Client: Here are my target and my starting nanobody.

The target, a YjzC family protein from Planctomycetia, possibly one domain of it: MSTSTQVRIHTGQPCPASGIYRFDGYLDGTIYPSPLPGEREVALSRPNIAPPIRSANKGCFWLLVRPS

The nanobody, numbered sequentially along the chain: QVQLVESGGGLVQAGDSLRLSCAASGRTSRTFLDGWFRQALGKEREFVAVIMRNNGSKYYTDSVKGRFTISRDNAKNTVYLQMNSLKPEDTAVYYCARLVARDDSQSFGGANRTYWGQGTQVTVSS

Modelled complex:
């Protein structure tokens, strides 16, 4: 997996690059509760706002894993 | 459907304060967060502050921490941005936004919806 371009955003931030983002921990520093399987990745289009994890009602970090 | 209307912008001097308001109308259910964003001439729109709907947690961009405060009045369905100690660098069009979850929580084609206001100009002279 390449690390040459590491786009990491958080809930509430406008998406700077379109693509598939992966859950990268909660803003509070935890990884619990585990997101549901369908919540571990999200497709974001620039400049739409990054969402929280709905099942946990918590904001989180999102890591770009597949640019589009 | 959500409509957002910003107000409170204007021309002020460095060091002054302004309070922006974002009056929302329409659907409030399934709201994840409300926020303030800004776009200076020739630049991309940037995150300024957000407030989470469910627990009131607030997040700020570094350049405004300690100077700006986001707050919410649920009775008026209004979100505020108190801007203190304004600097010329804060000059921008300020937008409010609301992020709303999809009806059925499935992501295909019907991703979460971002609603934007039309913006209000804030100009800070030196």
């Amino acid at each position: 997996m390449s690390t040459s371009t590491q786009v990491r955003i958080h809930t509430g931030q406008p998406c700077p690059a379109s693509g598939i983002y992966r859950f990268d921990g909660y803003l509070d520093g935890t990884i619990y509760p585990s997101p549901l399987p369908g919540e571990r990745e999200v497709a974001l289009s620039r400049p739409n706002i990054a969402p929280p994890i709905r099942s946990a009602n918590k904001g989180c970090f999102w890591l770009l894993v597949r640019p589009s | 459907q959500v409509q957002l209307v910003e107000s409170g912008g204007g021309l002020v001097q460095a060091g002054d304060s302004l309070r922006l308001s974002c009056a929302a109308s329409g659907r409030t259910s399934r709201t994840f967060l409300d926020g303030w964003f800004r776009q200076a001439l020739g630049k991309e729109r940037e995150f300024v502050a957000v407030i989470m709907r469910n627990n009131g947690s607030k997040y700020y961009t570094d350049s405004v921490k300690g100077r700006f405060t986001i707050s919410r009045d649920n009775a008026k369905n209004t979100v505020y941005l108190q801007m203190n100690s304004l600097k010329p660098e804060d000059t921008a069009v300020y937008y409010c936004a609301r992020l709303v979850a999809r009806d059925d929580s499935q992501s295909f084609g019907g991703a979460n919806r971002t609603y934007w206001g039309q913006g209000t100009q804030v100009t800070v002279s030196s």

Where do they meet?

Consultant: Mostly on target loops, around Ile49, Pro51 and Pro52. The nanobody's CDR1 Phe32 lies against those prolines, while its CDR3 Leu99 and Thr114 and framework Phe37 and Trp116 gather around Ile49. All structures and outcomes here are computational predictions, not measurements. Each mutant is built on the best design so far and compared with it.

Client: What's Thr114→Ala likely to do to binding?

Consultant: Likely diminish it, by prediction. Thr114 rests against the target's Ile49, and alanine may be too small to fill that space. The mutant has no reliable pose, so its contacts are unknown.

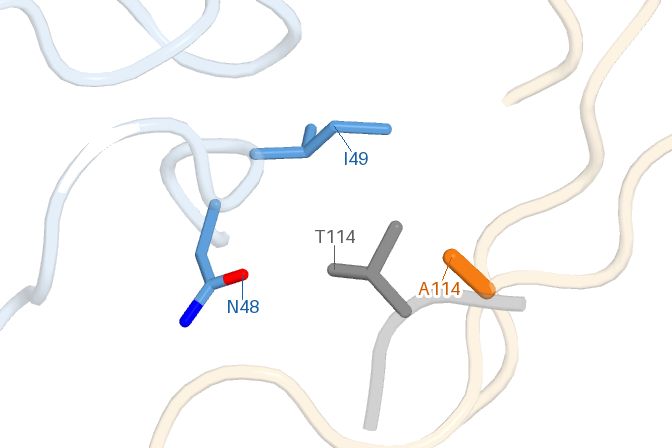
Thr114→Ala near Asn48 and Ile49, with the old side chain gray, the new one orange and target residues blue. Only one of the repeated predictions is pictured each time, with dashes for its possible hydrogen bonds; some don't hold up in repeat predictions, and the text doesn't count them.

Client: Is Arg102→His with Ser105→Thr tolerated without loss of affinity?

Consultant: No, predicted affinity is lost. In CDR3, Arg102 only grazes the target's Arg54, and Ser105 makes no lasting contact. The mutant's placement is uncertain, and such sparse contacts don't explain the loss.

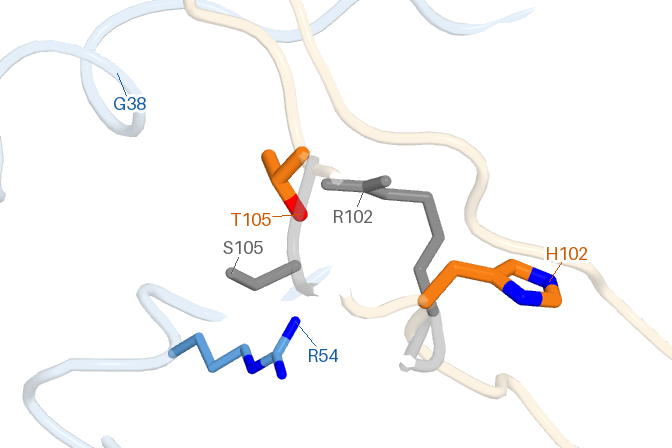
Arg102→His and Ser105→Thr, with the target's Gly38 and Arg54.

Client: After Phe32→Trp, does the nanobody bind more or less avidly?

Consultant: Less avidly, the prediction suggests. Phe32 lies against the target's Pro51, Pro52 and Arg54. Tryptophan yields no convincing pose, perhaps because its larger ring crowds the rigid prolines.

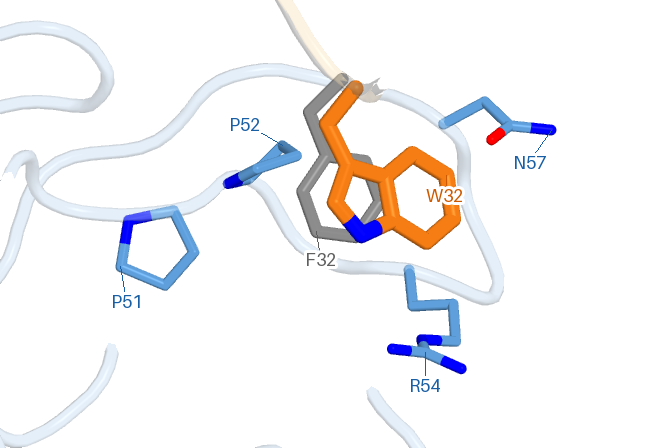
Phe32→Trp, with the target's Pro51, Pro52, Arg54 and Asn57.

Client: Phe32→Met: keep or toss, binding-wise?

Consultant: Keep; predicted binding improves greatly, making this the best design so far. Met32 retains only Pro52 of the ring's partners. Elsewhere, the nanobody's Met52 reaches the target's Asn57 and its Tyr59 hydrogen-bonds to the Gly59 backbone, though its Phe47 leaves Gln13. A slim, flexible side chain may let CDR2 settle closer.

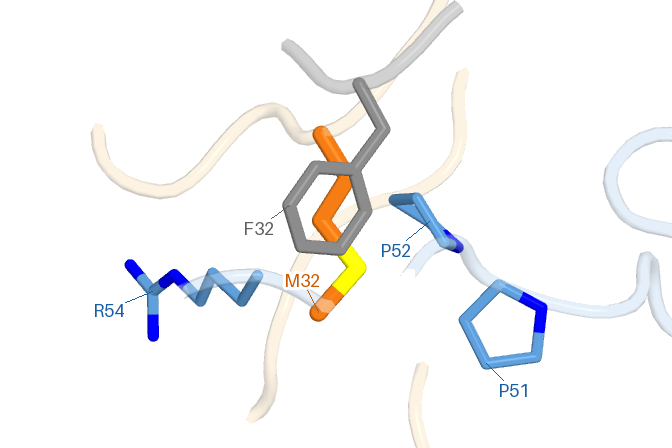
Phe32→Met beside the target's Pro51, Pro52 and Arg54.

Client: What are Met52→Thr, Tyr59→Phe and Leu99→Phe likely to do together?

Consultant: They are predicted to diminish binding sharply. Met52 touches the target's Pro52, Asn57 and Lys58; Tyr59 touches Leu27 and bonds to Gly59; Leu99 touches Ile49 and Pro51. The mutations shorten the first, remove the second's hydroxyl and enlarge the third. No dependable pose emerges, and any of them could be responsible.

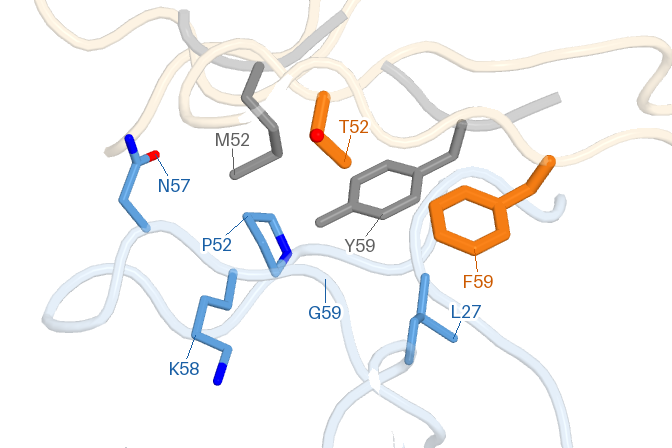
Tyr59→Phe and Met52→Thr, with the target's Leu27, Pro52, Asn57, Lys58 and Gly59.

Client: Are Leu33→Ile, Ala97→Asp and Leu99→Gln tolerated together?

Consultant: No, much of the predicted affinity is lost, and the pose is unresolved. CDR1's Leu33 and CDR3's Ala97 skim the target's Ile49, while Leu99 presses against it. Adding charge and polarity near that greasy side chain is plausibly costly, but the effects can't be separated.

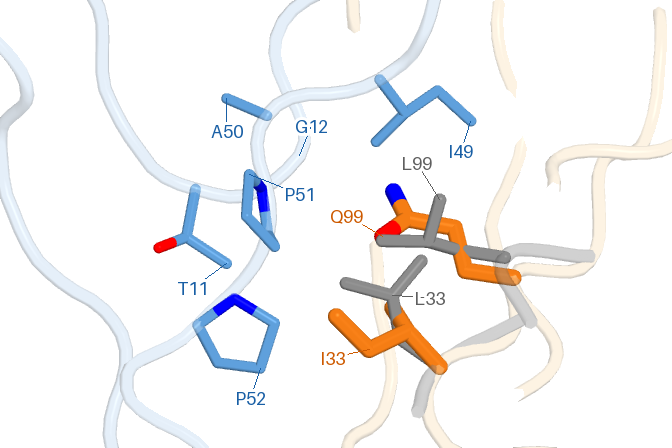
Leu33→Ile and Leu99→Gln laid onto the earlier design's pose, near the target's Ile49, Ala50, Pro51 and Pro52.

Client: With Leu33→Ser and Tyr59→Gln, is binding more or less avid?

Consultant: Far less avid, as modelled, with no trustworthy pose. Serine removes hydrophobic bulk near the target's Ile49, and glutamine replaces the ring that lies against Leu27 and Gly59. Either could matter.

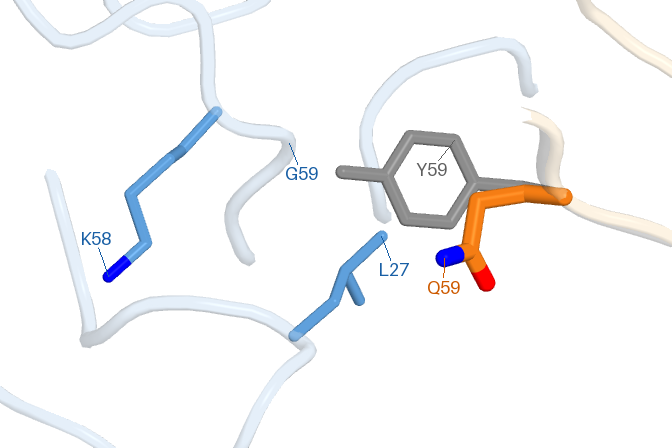
Tyr59→Gln laid onto the earlier design's pose, with the target's Leu27, Lys58 and Gly59.

Client: Met52→Leu: keep or toss?

Consultant: Keep; computed binding improves, and this becomes the best design so far. Leu52 holds the target's Pro52 and Lys58 but gives up Asn57. Meanwhile, the nanobody's Met32 picks up Pro51 and its Leu33 settles against Ile49. Leucine is hydrophobic like methionine but less flexible, and may seat the neighboring loops more snugly.

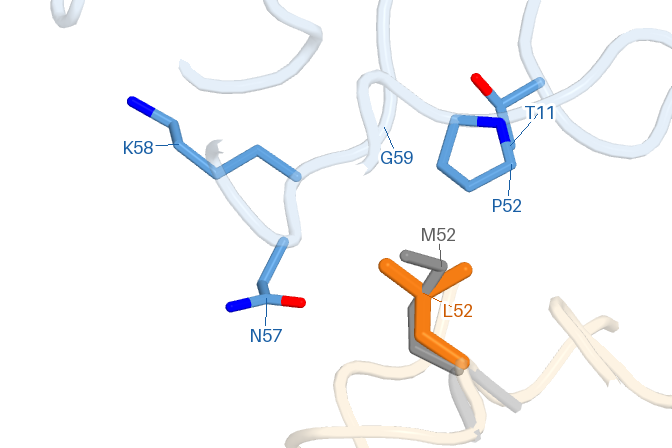
Met52→Leu, with the target's Thr11, Pro52, Asn57, Lys58 and Gly59.

Client: What's the likely effect of Leu99→Glu, Ser105→Tyr and Gln106→Tyr?

Consultant: The predicted effect is much weaker binding. Leu99 covers the target's Ile49 and Pro51, Ser105 brushes Arg54, and Gln106 touches Leu36. The mutant finds no clear placement. A charge on the hydrophobic patch is a suspect, though this mutant can't single it out.

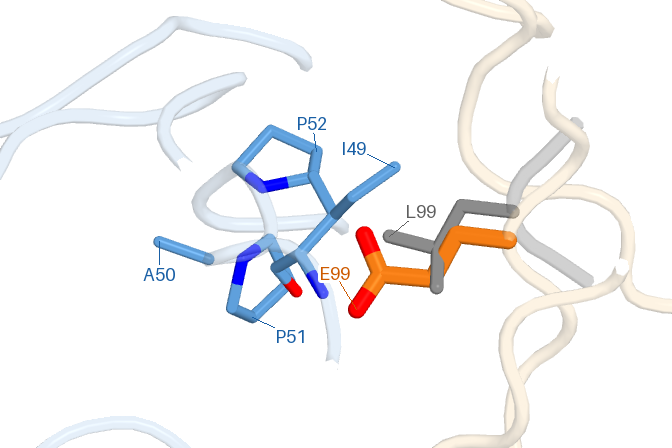
Leu99→Glu beside the target's Ile49, Ala50, Pro51 and Pro52.

Client: Is Thr114→Lys tolerated without loss of affinity?

Consultant: No, expected affinity falls steeply. Thr114 now both touches the target's Ile49 and hydrogen-bonds to its backbone, whereas lysine gives no credible pose. Since alanine also fares worse, the spot seems to suit threonine's compact shape and hydroxyl.

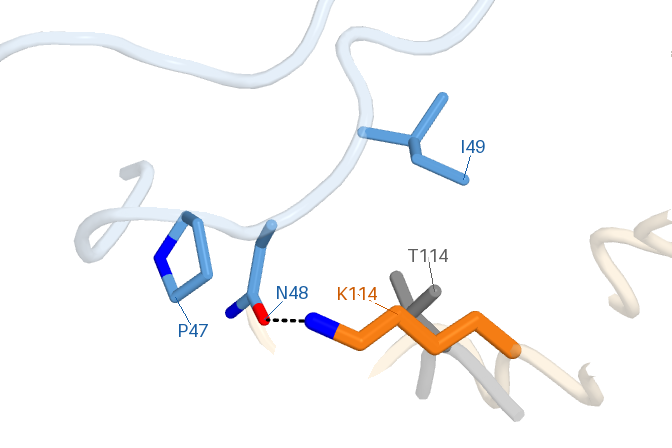
Thr114→Lys near the target's Pro47, Asn48 and Ile49.

Client: After Leu99→Glu alone, does it bind more or less avidly?

Consultant: Far less avidly, by prediction. Glu99 still touches the target's Ile49 and Pro51, and the nanobody's Thr114 even gains Asn48. But a carboxylate against nonpolar groups probably sheds water without compensation. This mutation could account for the earlier loss with the two tyrosines.

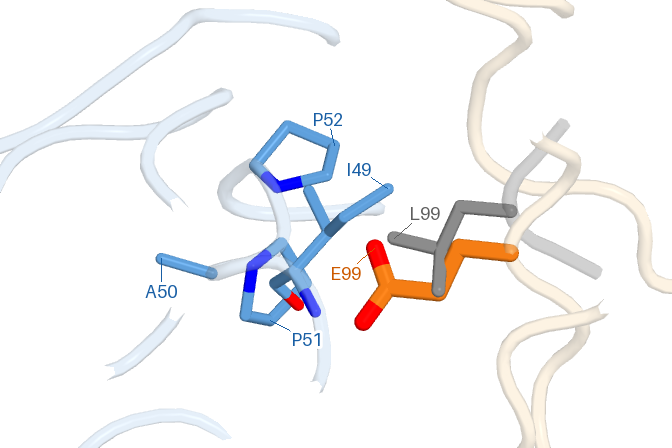
Leu99→Glu, with the target's Ile49, Ala50, Pro51 and Pro52.

Client: Asn112→Met: keep or toss?

Consultant: Either; predicted binding is about the same, so Asn112 stays. It lies in CDR3, just within reach of the target's Asn48 and Pro51. Methionine makes firmer contact with Pro51, but the nanobody's Leu99 loses Ile49, and the two effects may cancel.

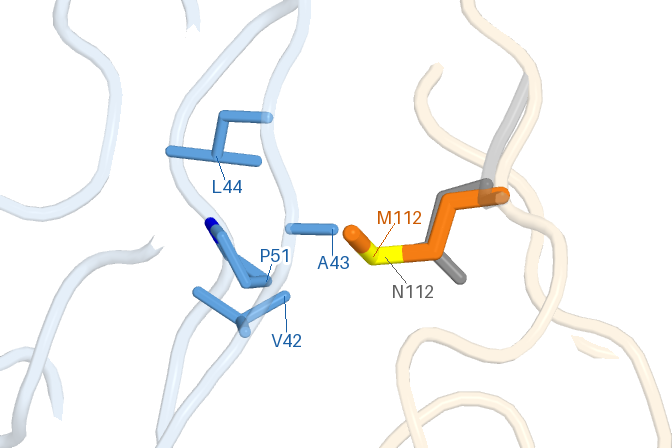
Asn112→Met, with the target's Val42, Ala43, Leu44 and Pro51.

Client: What's Leu99→Glu with Phe108→Thr likely to do?

Consultant: The pair is expected to diminish binding. Glu99 again occupies leucine's place against the target's Ile49 and Pro51, while CDR3 position 108 only skims Gly38 with either side chain. The drop is milder than with Glu99 alone, which the contacts don't explain.

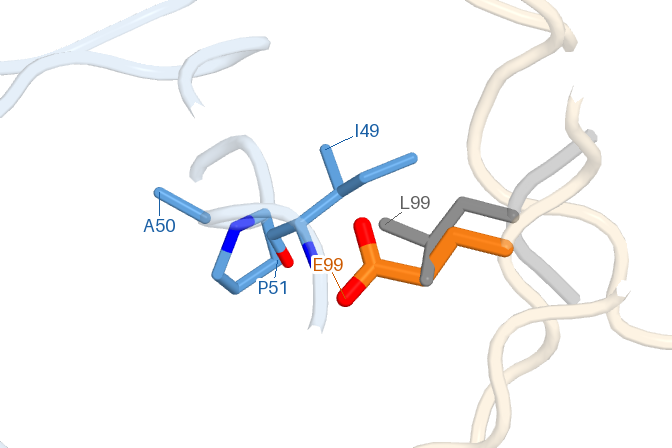
Leu99→Glu next to the target's Ile49, Ala50 and Pro51.

Client: Is Leu52→Ile with Leu99→Tyr tolerated?

Consultant: No, modelled affinity drops heavily and the pose becomes uncertain. Isoleucine moves the branch point of a side chain fitted against the target's Pro52 and Lys58, and tyrosine brings a large ring to Ile49 and Pro51. Either might spoil the fit.

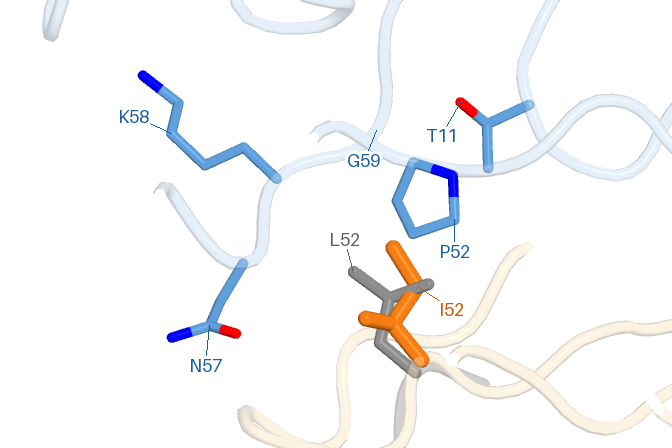
Leu52→Ile, with the target's Thr11, Pro52, Asn57, Lys58 and Gly59.

Client: After Leu33→Arg, is binding more or less avid?

Consultant: Much less avid, it appears from the prediction. Leu33 rests on the target's Ile49, and the arginine mutant has no dependable placement. A long, charged side chain probably can't be accommodated in that hydrophobic cluster.

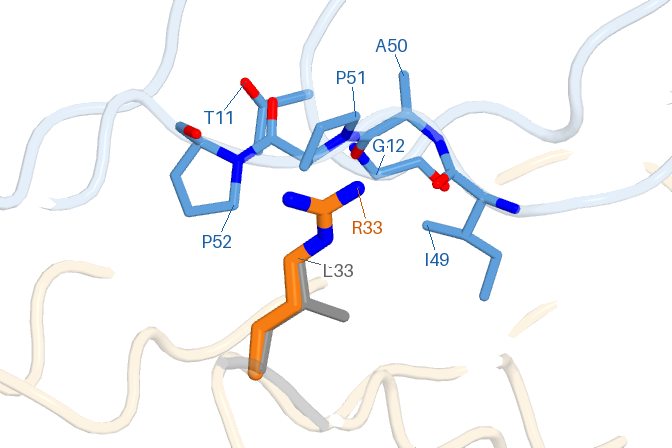
Leu33→Arg laid onto the earlier design's pose, near the target's Thr11, Gly12, Ile49 and Pro52.

Client: Met32→Ile with Gln106→Tyr: keep or toss?

Consultant: Keep; predicted binding improves, so both enter the best design so far. Ile32 retains the target's Pro52 and Arg54 but loses Pro51. Where Gln106 touches only Leu36, Tyr106 also spans Glu39, Arg54 and Ser55. The nanobody's Phe108 now meets Ile20 and Glu41 and forms a backbone hydrogen bond with Gly38. The wider CDR3 footprint is a plausible cause, but neither mutation is isolated.

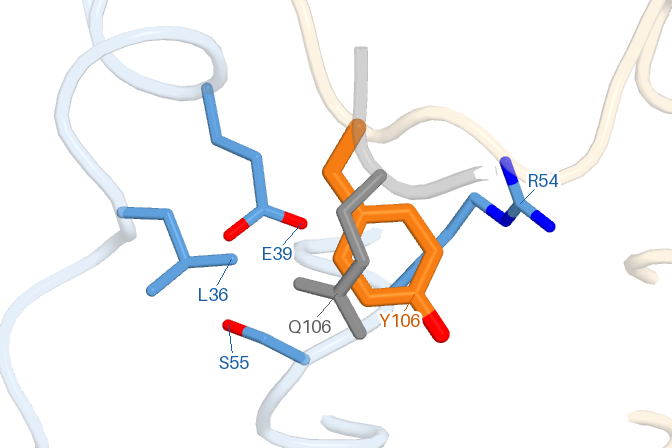
Gln106→Tyr, with the target's Leu36, Glu39, Arg54 and Ser55.

Client: What are Leu33→His, Tyr59→Thr and Asp103→Asn likely to do?

Consultant: They are predicted to weaken binding greatly, with no reliable pose. Histidine brings polarity to the target's Ile49, and threonine probably can't match tyrosine's reach to Leu27 and Gly59. Asp103 bonds to Arg54 through its backbone, which asparagine could also do, though it lacks the complementary charge. The blame can't be divided.

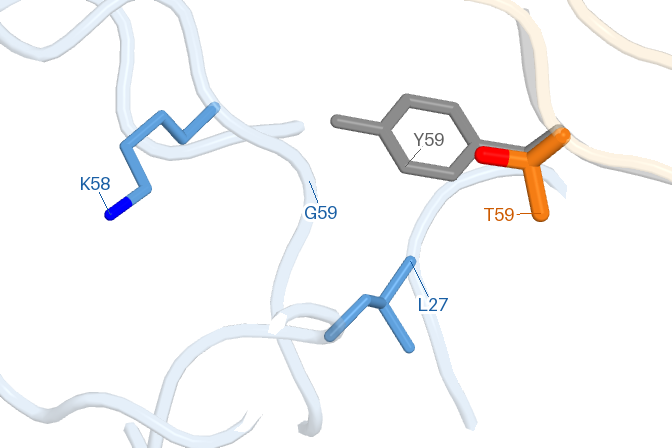
Tyr59→Thr laid onto the earlier design's pose, with the target's Leu27, Lys58 and Gly59.

Client: Are Ile32→Met, Ser57→Pro and Ser105→Tyr tolerated without loss of affinity?

Consultant: Yes, and predicted affinity even improves, making this the best design so far. Met32 regains the target's Pro51. CDR2's Pro57, like the serine, just brushes the target's Asn57, and Tyr105 gives up serine's backbone hydrogen bond to Arg54 with no stable contact in return.

The nanobody's Arg53 now hydrogen-bonds to the target's Asn57 and Arg54 backbone, while its Asn54 and Asn55 release Asn57 and its Val50 leaves Gly12. Proline may reshape CDR2, but no single mutation can be credited.

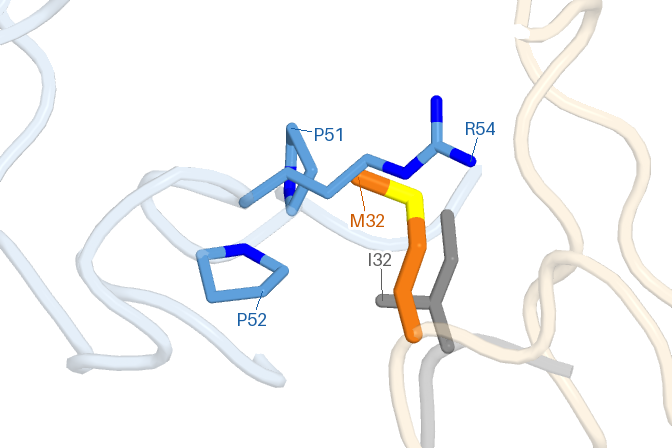
Ile32→Met beside the target's Pro51, Pro52 and Arg54.

Client: After Tyr59→Arg and Tyr106→Phe, does it bind more or less avidly?

Consultant: Less avidly, the model suggests. Arg59 keeps the target's Leu27 but loses Gly59 and its hydrogen bond. Phe106 keeps Leu36 and gains Gly38, but leaves Glu39, Arg54 and Ser55. The nanobody's Asp104 also loses its salt bridge to Arg54, and its Phe108 slips off Ile20 and Glu41. Both tyrosines may use their hydroxyls to suit these partly polar surfaces, though their effects aren't separated.

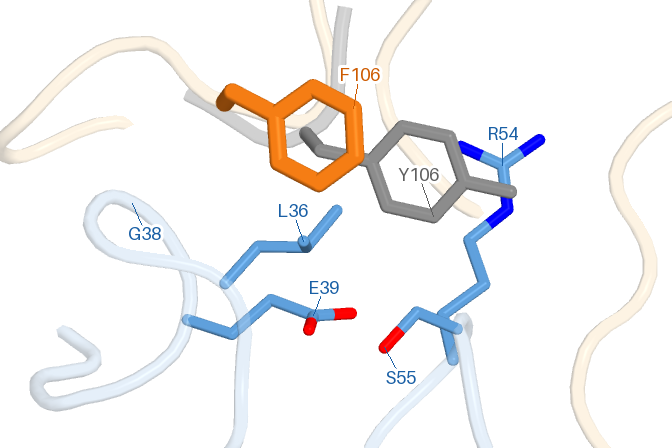
Tyr106→Phe, with the target's Leu36, Gly38, Glu39, Arg54 and Ser55.

Client: Which design is best overall?

Consultant: The one carrying Phe32→Met, Met52→Leu, Ser57→Pro, Ser105→Tyr and Gln106→Tyr. It has a confidently modelled interface and is predicted to bind far better than the starting nanobody.

Its sequence is: QVQLVESGGGLVQAGDSLRLSCAASGRTSRTMLDGWFRQALGKEREFVAVILRNNGPKYYTDSVKGRFTISRDNAKNTVYLQMNSLKPEDTAVYYCARLVARDDYYSFGGANRTYWGQGTQVTVSS

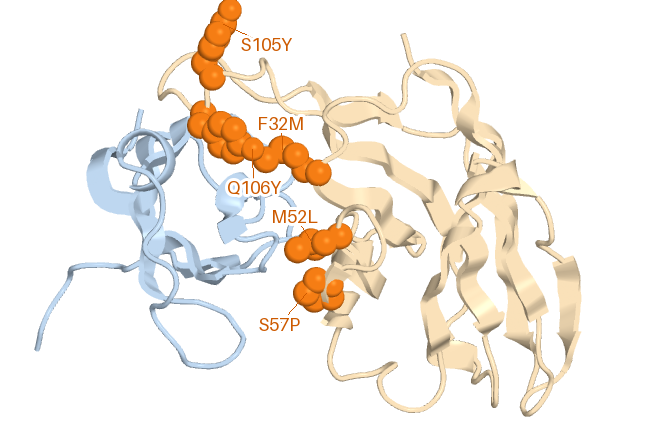
The whole final complex, with the target pale blue, the nanobody pale orange and side chains that differ from the start as orange spheres.

Client: So what does this target want from a binder?

Consultant: The predictions favor moderately sized hydrophobic side chains around the target's Ile49, Pro51 and Pro52: methionine at nanobody position 32 and leucine at 33, 52 and 99. Thr114 and the framework's Phe37 and Trp116 complete the cover over Ile49.

Around that patch, they favor tyrosine at 59 for the target's Leu27 and Gly59, and at 106 for Leu36, Glu39, Arg54 and Ser55, with Phe108 lying on a neighboring strand. These preferences are less certain, since they come from combined mutations. Polar anchors in the best design include the nanobody's Arg53 bonding to the target's Asn57, and salt bridges from its Asp104 to Arg54 and its Glu44 to Arg46.

They disfavor large rings at 32, arginine at 33, glutamate at 99, and alanine or lysine at 114. Above all, they favor keeping the cluster around the target's Ile49 snug and uncharged.